# Side-chain replacements in a nanobody modeled against propionate CoA-transferase

A glutamate sat in a loop at the binding site on this bacterial propionate CoA-transferase, next to a leucine, setting a negative charge beside a hydrophobic surface. The binder was a nanobody. All structures and binding outcomes described here were computed, not measured.

Target sequence: MASPHQFSYFQAGGFDCSLLSFLEIGQDGSVNVSRLAATPHRTAGAGGFVDITSRAKRIIFSGNFNAGAKMHIENGKLVIDKEGKIAKIVPQVSQVSFSGRKAAQTGQDITYVTERCVMKLLEGQLTVTEIAPGIDLQRDIIAQASGALHVAPNLKTMDAVLFHDSPMGLKL

Starting nanobody: QVQLQESGGGLVQPGGSLRLSCAASGTDSKLESPGWYRQAPGKERELVASISSDGKITYAESVEGRFTISRDNVKNTLYLQMNSLKPEDTAMYYCRDAYRNSWGQGTQVTVSS

In silico complex, binder last:
């Protein structure tokens, strides 16, 4: 029996908000959470990944922007020391665990959070709405996503306090 | 933050018309990526029409040719002109600003003979 710790945390919030990891995010907002995490299983006596994501009012996918990057925090800013070579924001996910197309159809409230940026699904398109302090939009975000990203008209900077404690510490 | 208020719903006979309005108010009330959604009893909420940040308009296949979305940027108001209404159009209609993920309370449209 698989350990459902991640799913139990989210279900304890009564399906109002679900916090999930991702392996890949596609330009249509679809998510591959992982091959193992995509298998339905029991959590807190009910549901699985499909049940949680189908019923949640708000979903937050969090994870690293890519794999293999080296970075540090300096004076409240994120600095990329060595760029990662394995993209996780891609034109099309290799396996669909969560359908961005269905989410767009129903107007589901989804936020995608990485250490570099916050993204939303707007009109069926994955769209950057915030960037980390110290991050260059074109060099560090757009160029690293193979055309998968649009940019919001009112692009914001992520709260700098998040970059004194941990790049992955952003919670809602 | 933006607050959204729908109006213009009501009871109408098949083939009739209604015009829905969605007034935006609050700090920085300019609508960004606005749209209309609807939810009939027992059904999932569905997109009806939207305007992207670059002005592209998208319609659900079921309403294309019958409904027209428009906006007035001076009044910060989103509109939905609904013509040739059918009983299948009966639903609660919601205004949304997708960028801010803000929703109105909804206005009921009932198409019935």
């Amino acid at each position: 029996m698989a350990s459902p710790h991640q799913f139990s945390y989210f279900q304890a919030g009564g399906f109002d908000c679900s916090l999930l990891s991702f392996l890949e995010i596609g330009q249509d907002g679809s998510v591959n959470v992982s091959r193992l995490a995509a298998t339905p299983h029991r959590t807190a006596g009910a549901g699985g990944f499909v049940d949680i994501t189908s019923r949640a009012k708000r979903i937050i996918f969090s994870g690293n922007f890519n794999a293999g990057a080296k970075m540090h925090i300096e004076n409240g800013k994120l600095v990329i020391d060595k760029e990662g070579k394995i993209a996780k924001i891609v034109p099309q996910v290799s396996q669909v665990s969560f359908s961005g197309r269905k989410a767009a159809q129903t107007g589901q409230d989804i936020t995608y959070v990485t250490e570099r940026c916050v993204m939303k699904l707007l009109e069926g398109q994955l769209t950057v709405t915030e960037i980390a302090p110290g991050i260059d939009l074109q060099r560090d975000i757009i160029a690293q996503a193979s055309g998968a990203l649009h940019v919001a008209p009112n692009l914001k900077t992520m709260d700098a306090v998040l970059f004194h404690d941990s790049p992955m510490g952003l919670k809602l | 933050q933006v607050q959204l208020q729908e109006s213009g719903g009501g009871l109408v006979q098949p083939g009739g018309s209604l015009r829905l309005s969605c007034a935006a108010s609050g700090t920085d009330s300019k609508l960004e990526s606005p749209g209309w959604y609807r939810q009939a009893p027992g059904k999932e909420r569905e997109l009806v029409a939207s305007i992207s940040s670059d002005g592209k308009i998208t319609y659900a296949e079921s309403v294309e040719g019958r409904f027209t979305i428009s906006r007035d940027n001076v009044k910060n108001t989103l509109y939905l002109q609904m013509n040739s209404l059918k009983p299948e159009d009966t639903a609660m209609y919601y205004c949304r600003d997708a960028y801010r993920n803000s929703w109105g309370q909804g206005t009921q449209v009932t198409v019935s003979s």

Residues are numbered sequentially along each chain, without an antibody numbering scheme. Initially, the nanobody's framework lay against target residues Lys102 and Gln105 to Gly107, while its CDR loops reached Glu123, Asp109, Thr129 and Ala152 to Asn154. Each variant was built on and compared with the best design so far, called the reference. Replacements were always in the binder.

## Ser33 to Asn and Ala98 to Pro

Predicted affinity following these replacements was much lower. In CDR1, Ser33 had hydrogen-bonded to the target's Glu123; in CDR3, Ala98 had grazed its Leu122. Proline may have distorted the loop, but no reliable pose emerged to test this.

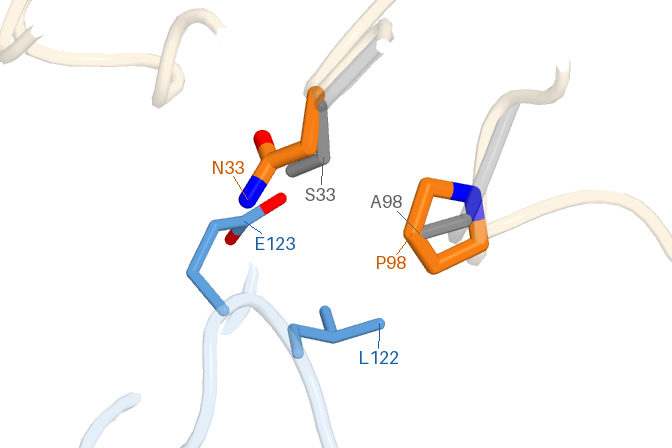
Ser33 to Asn and Ala98 to Pro, overlaid on the earlier pose near Leu122 and Glu123, with old side chains gray, new ones orange and target residues blue. Throughout, dashed lines are the polar contacts of just the one model drawn; the description keeps to bonds found in a majority of the models.

## Ser52 to Val and Ala98 to Asn

In modeled binding, this pair was a large step backward. Ser52 of CDR2 had rested against the target's Glu123, whose carboxylate might suit a hydroxyl better than a branched hydrocarbon. The variant could not be placed confidently, leaving the cause open.

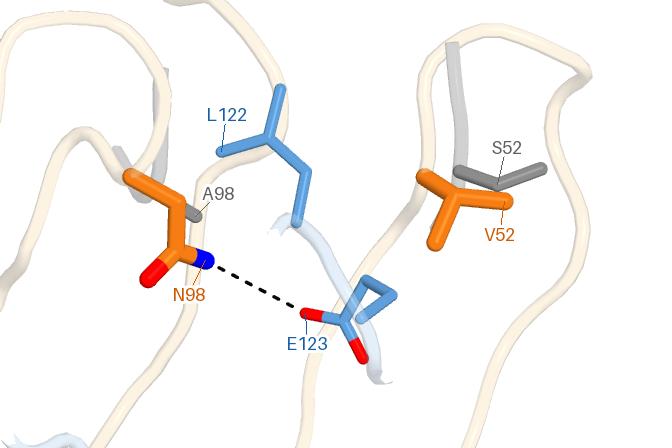
Ser52 to Val and Ala98 to Asn near target Leu122 and Glu123.

## Pro34 to Thr and Tyr99 to Met

This variant was predicted to roughly preserve affinity and was not retained. Tyr99 of CDR3 had contacted the target's Thr129 and Ala152 and hydrogen-bonded to its Asn154 backbone. Methionine instead lay against Leu122 and Thr129, so hydrophobic contact may have offset the lost bond. Thr34 in CDR1 added only a faint touch on Glu123.

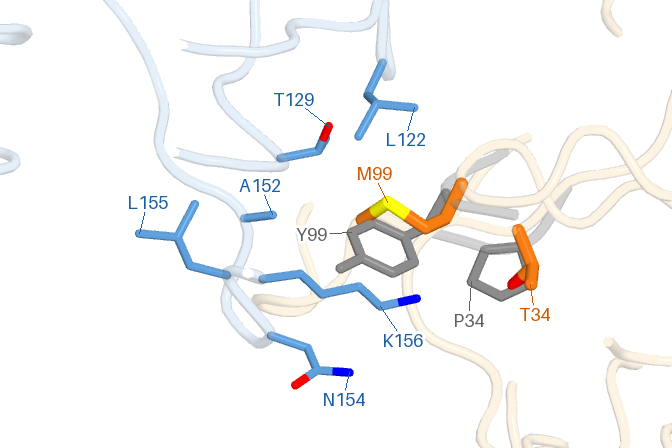
Pro34 to Thr and Tyr99 to Met, with target Leu122, Thr129 and Asn154.

## Tyr99 to Ala and Asn101 to His

This variant was expected to bind far more weakly, and it yielded no dependable pose. Alanine removed the ring that had covered the target's Thr129, while histidine replaced a CDR3 amide hydrogen-bonded to Asp109. Either could have been costly.

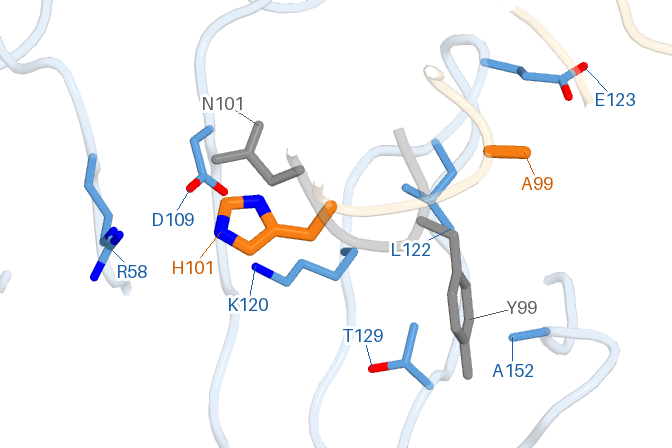
Tyr99 to Ala and Asn101 to His near target Asp109, Thr129 and Ala152.

## Ser52 to His and Asp54 to Ser

With these CDR2 replacements, predicted binding improved greatly, and the variant became the reference. Whereas Ser52 had met the target's Glu123, His52 lay against Leu122, Gln125 and His150 and hydrogen-bonded to Thr127. An imidazole offers both a flat face and polar nitrogens, which plausibly suited this mixed surface. Ser54 brushed His150, where aspartate had made no stable contact.

Glu123 gained a hydrogen bond from the binder's Tyr37 and contacts with Ser50 and Ala98, while Tyr99 lost its bond to Asn154. Neither replacement was tested alone.

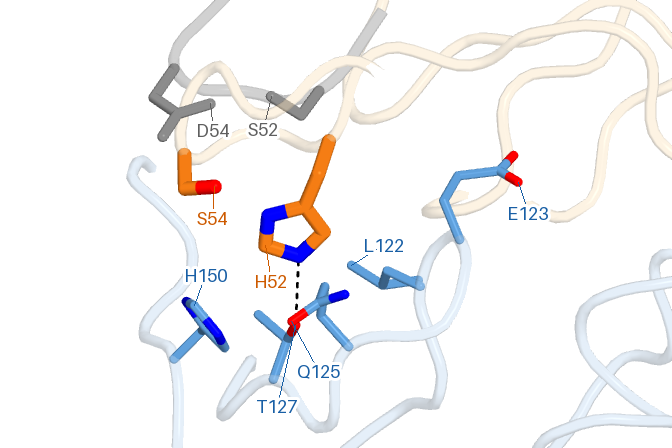
Ser52 to His and Asp54 to Ser, with target Leu122, Glu123, Gln125, Thr127 and His150.

## Gly35 to His and Ser54 to Thr

These replacements produced a much weaker predicted binder. His35 in CDR1, like glycine, scarcely touched the target's Glu123, and Thr54 lost the light contact with His150. Glu123 exchanged binder partners Tyr37 and Ser50 for Ser33, His52 and the Ser53 backbone, suggesting that added bulk had shifted the interface.

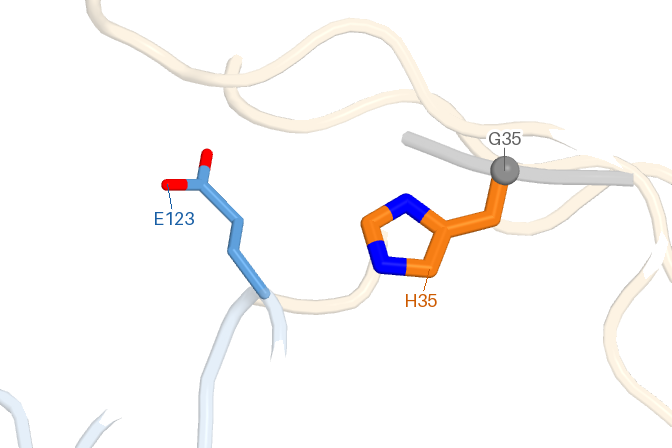
Gly35 to His beside target Glu123.

## Gly35 to Asp and Lys56 to Tyr

Computed affinity fell sharply, and no trustworthy pose was obtained. Gly35 had bordered the target's Glu123, so aspartate may have introduced both crowding and charge repulsion. Lys56 of CDR2 had only skimmed Gln125.

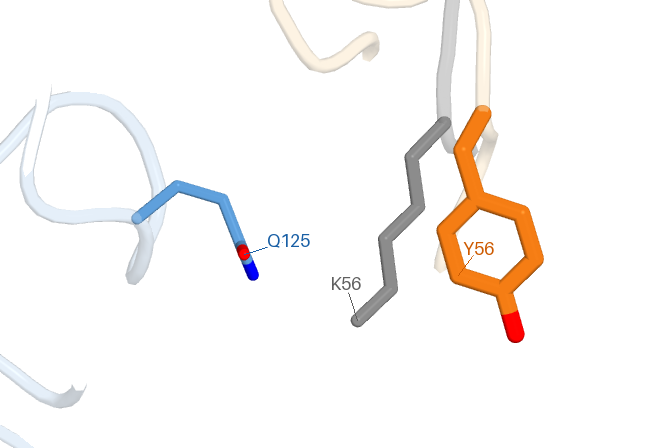
Lys56 to Tyr, overlaid on the earlier pose near target Gln125.

## Tyr99 to Arg and Asn101 to Tyr

This pair was a major predicted setback, with no confident placement. Arginine put a charge where Tyr99 had covered the target's Leu122 and Thr129, and tyrosine replaced the small amide bonded to Asp109. Their effects could not be separated.

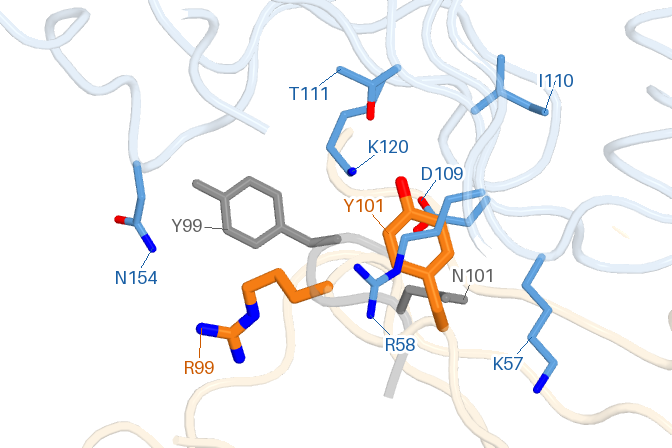
Tyr99 to Arg and Asn101 to Tyr, overlaid on the earlier pose near target Asp109 and Lys120.

## Ser54 to Lys and Tyr99 to Ile

The model classed this variant as strongly affinity-lowering. Lys54 no longer touched the target's His150, and Ile99 kept Leu122 but lost Thr129, perhaps for lack of reach. The binder's Tyr37 also lost its bond to Glu123.

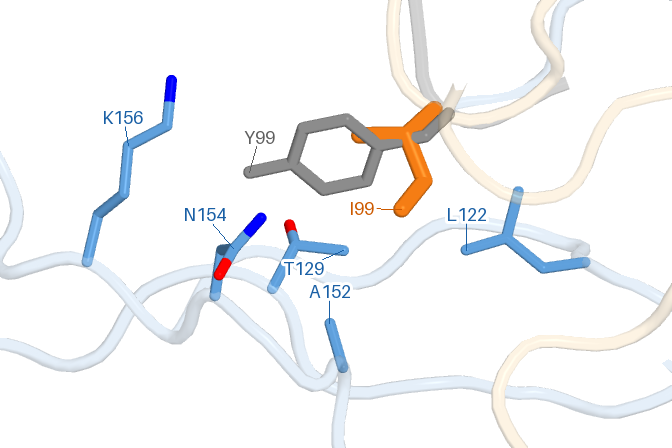
Tyr99 to Ile near target Leu122 and Thr129.

## His52 to Phe and Tyr99 to Ser

Much looser binding was expected of this variant. Phenylalanine could not reproduce the hydrogen bond to the target's Thr127 and lay against Glu123 instead of Leu122, Gln125 and His150. Ser99 lost Thr129 and hardly reached Leu122. The Tyr37 bond to Glu123 disappeared again.

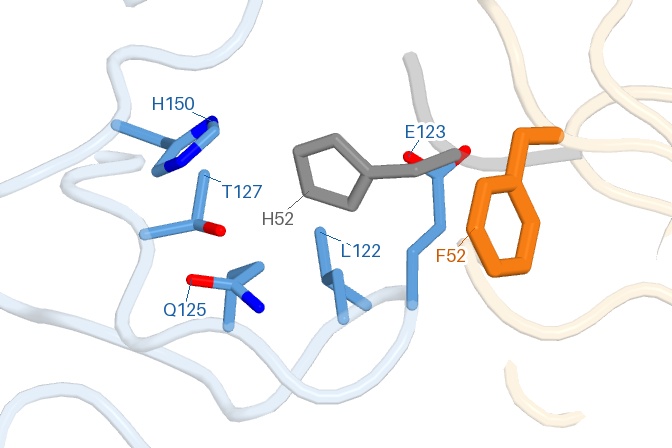
His52 to Phe, with target Leu122, Glu123, Gln125, Thr127 and His150.

## Ser50 to Lys and Tyr99 to Ile

With this pair, predicted binding weakened greatly. Ser50 of CDR2 had adjoined the target's Glu123, where lysine offered an opposite charge but may not have fitted. The pose was unresolved, and losing the Tyr99 ring could equally have been responsible.

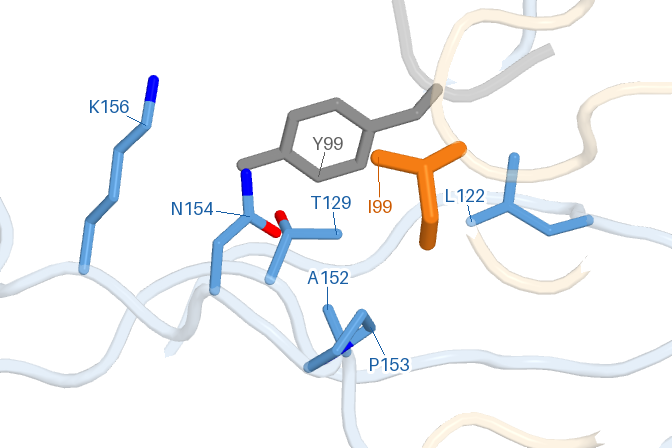
Tyr99 to Ile near target Leu122, Thr129 and Lys156.

## Ser54 to Leu and Lys56 to Tyr

These replacements left a far poorer predicted binder, without a credible pose. The original side chains had only grazed the target's His150 and Gln125, respectively, so their contacts did not explain the loss.

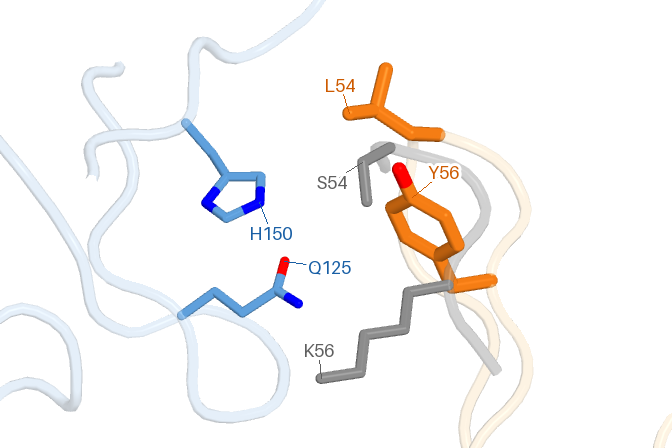
Ser54 to Leu and Lys56 to Tyr near target Gln125 and His150.

## Ser29 to Pro and Glu32 to Asp

Predicted affinity following these CDR1 replacements was higher, and both were carried forward. Position 29 made no lasting target contact before or after, and the shorter Asp32 gave up a hydrogen bond to the target's Asn154. Contacts did not account for the gain, although proline may have stiffened the loop.

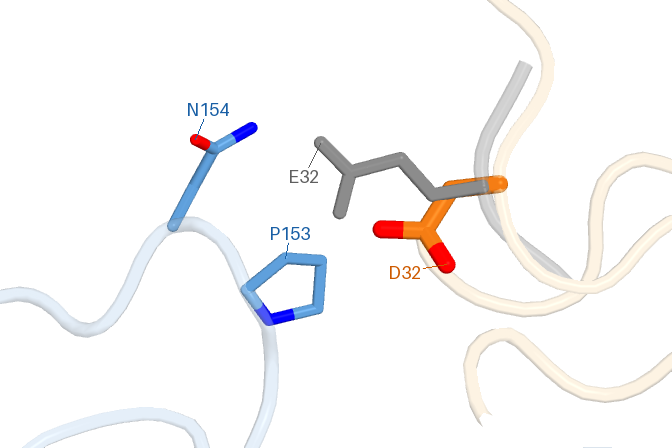
Glu32 to Asp near target Pro153 and Asn154.

## Ser54 to Lys and Tyr99 to Ser

In modeled binding, this pair fell far behind the reference. Lys54 lost the touch on the target's His150, and Ser99, presumably too short, left Thr129 and only skimmed Leu122. Glu123 again traded the binder's Tyr37 for Ser33, His52 and the Ser53 backbone.

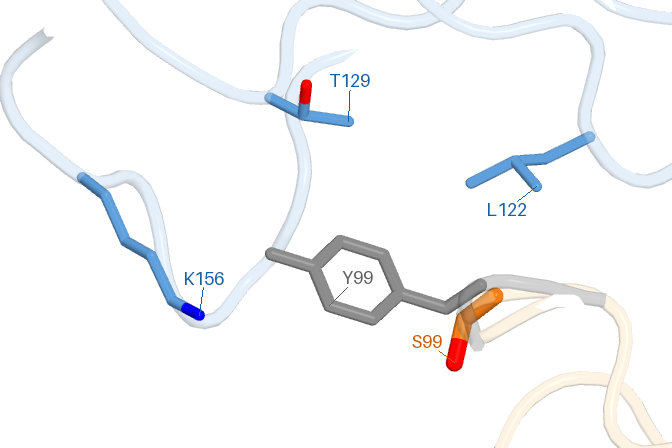
Tyr99 to Ser near target Leu122, Thr129 and Lys156.

## Lys30 to Arg and Pro34 to Thr

This CDR1 variant was predicted to enhance affinity and became the reference. Arg30 brushed the target's Asn154, where lysine had made no stable contact, and Thr34, like proline, just touched Glu123. The binder's Asp32 newly met Pro153 and its Ser33 met Leu122, suggesting that the loop had settled closer. Pro34 to Thr had earlier appeared in a neutral pair, so its own contribution remained uncertain.

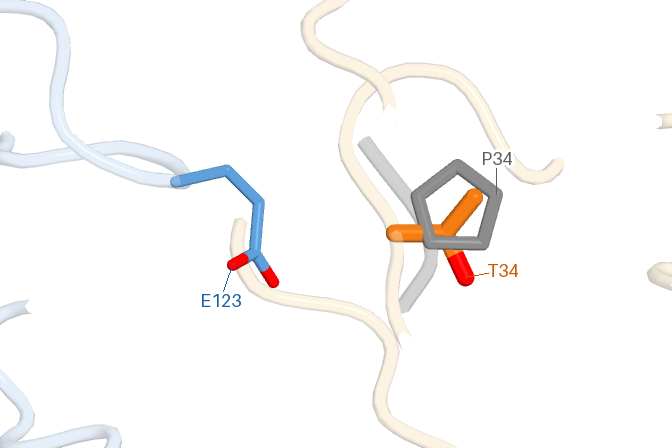
Pro34 to Thr beside target Glu123.

## Ser33 to Tyr and His52 to Phe

This variant was expected to bind much less tightly. Tyr33 extended serine's contact with the target's Leu122 to Glu123 and Pro153. However, Phe52 again abandoned the histidine's contacts, including the Thr127 bond, and Tyr37 left Glu123. The added aromatic surface apparently could not compensate.

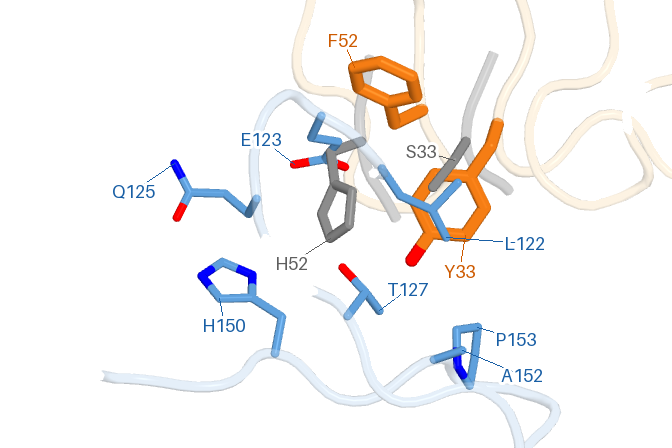
Ser33 to Tyr and His52 to Phe, with target Leu122, Glu123, Thr127 and Pro153.

## Gly35 to Asn and Ala98 to His

With these replacements, computed binding dropped steeply. Asn35 lost glycine's slight contact with the target's Glu123, and His98 kept only Leu122 of alanine's two partners, Leu122 and Glu123. Contacts from the binder's Asp32 and Ser33 and the Tyr37 hydrogen bond vanished, consistent with crowding.

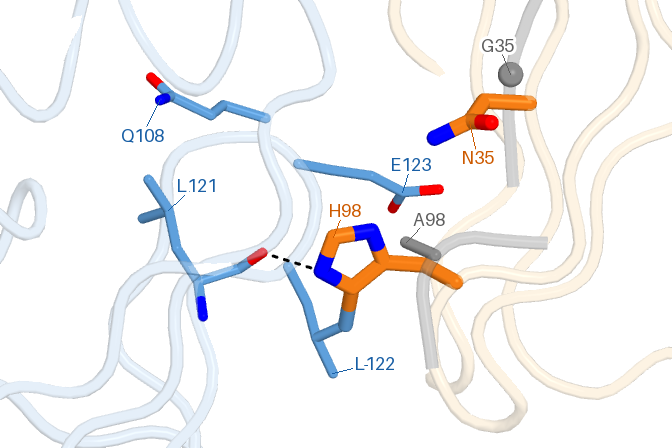
Gly35 to Asn and Ala98 to His near target Leu122 and Glu123.

## The resulting design and the target's preferences

The best design carried Ser29 to Pro, Lys30 to Arg, Glu32 to Asp, Pro34 to Thr, Ser52 to His and Asp54 to Ser. It had a confidently modeled interface and was predicted to bind far better than the starting nanobody.

Final sequence: QVQLQESGGGLVQPGGSLRLSCAASGTDPRLDSTGWYRQAPGKERELVASIHSSGKITYAESVEGRFTISRDNVKNTLYLQMNSLKPEDTAMYYCRDAYRNSWGQGTQVTVSS

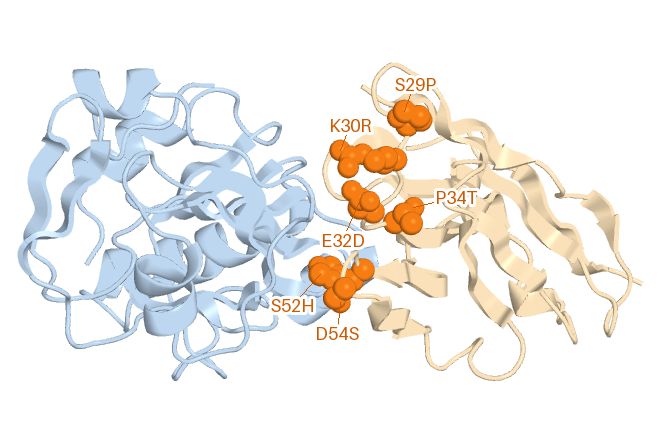
The final complex, with the target pale blue, the binder pale orange and replaced side chains as orange spheres.

The predictions favored a ring able to hydrogen-bond at binder position 52: histidine met the target's Leu122, Gln125, Thr127 and His150, whereas variants containing phenylalanine or valine fared poorly. They also favored holding the target's Glu123 with a hydrogen bond from Tyr37 and a salt bridge from Arg96. Every variant that lost the Tyr37 bond was predicted to be much weaker.

Around the target's Leu122 and Glu123, the predictions favored small binder residues: Ser33, Gly35, Ser50 and Ala98, with Ser54 near His150. Position 99 appeared to need a long, largely nonpolar side chain reaching Thr129, such as tyrosine or possibly methionine. Asn101 was best left against Asp109, while the unvaried Tyr37, Glu44, Arg45, Leu47 and Trp103 held the target's Gln105 to Gly107.

Because replacements came in pairs, these preferences remained inferences. The predictions argued mainly against adding bulk beside Glu123, shortening or charging position 99, and removing the ring nitrogens at position 52.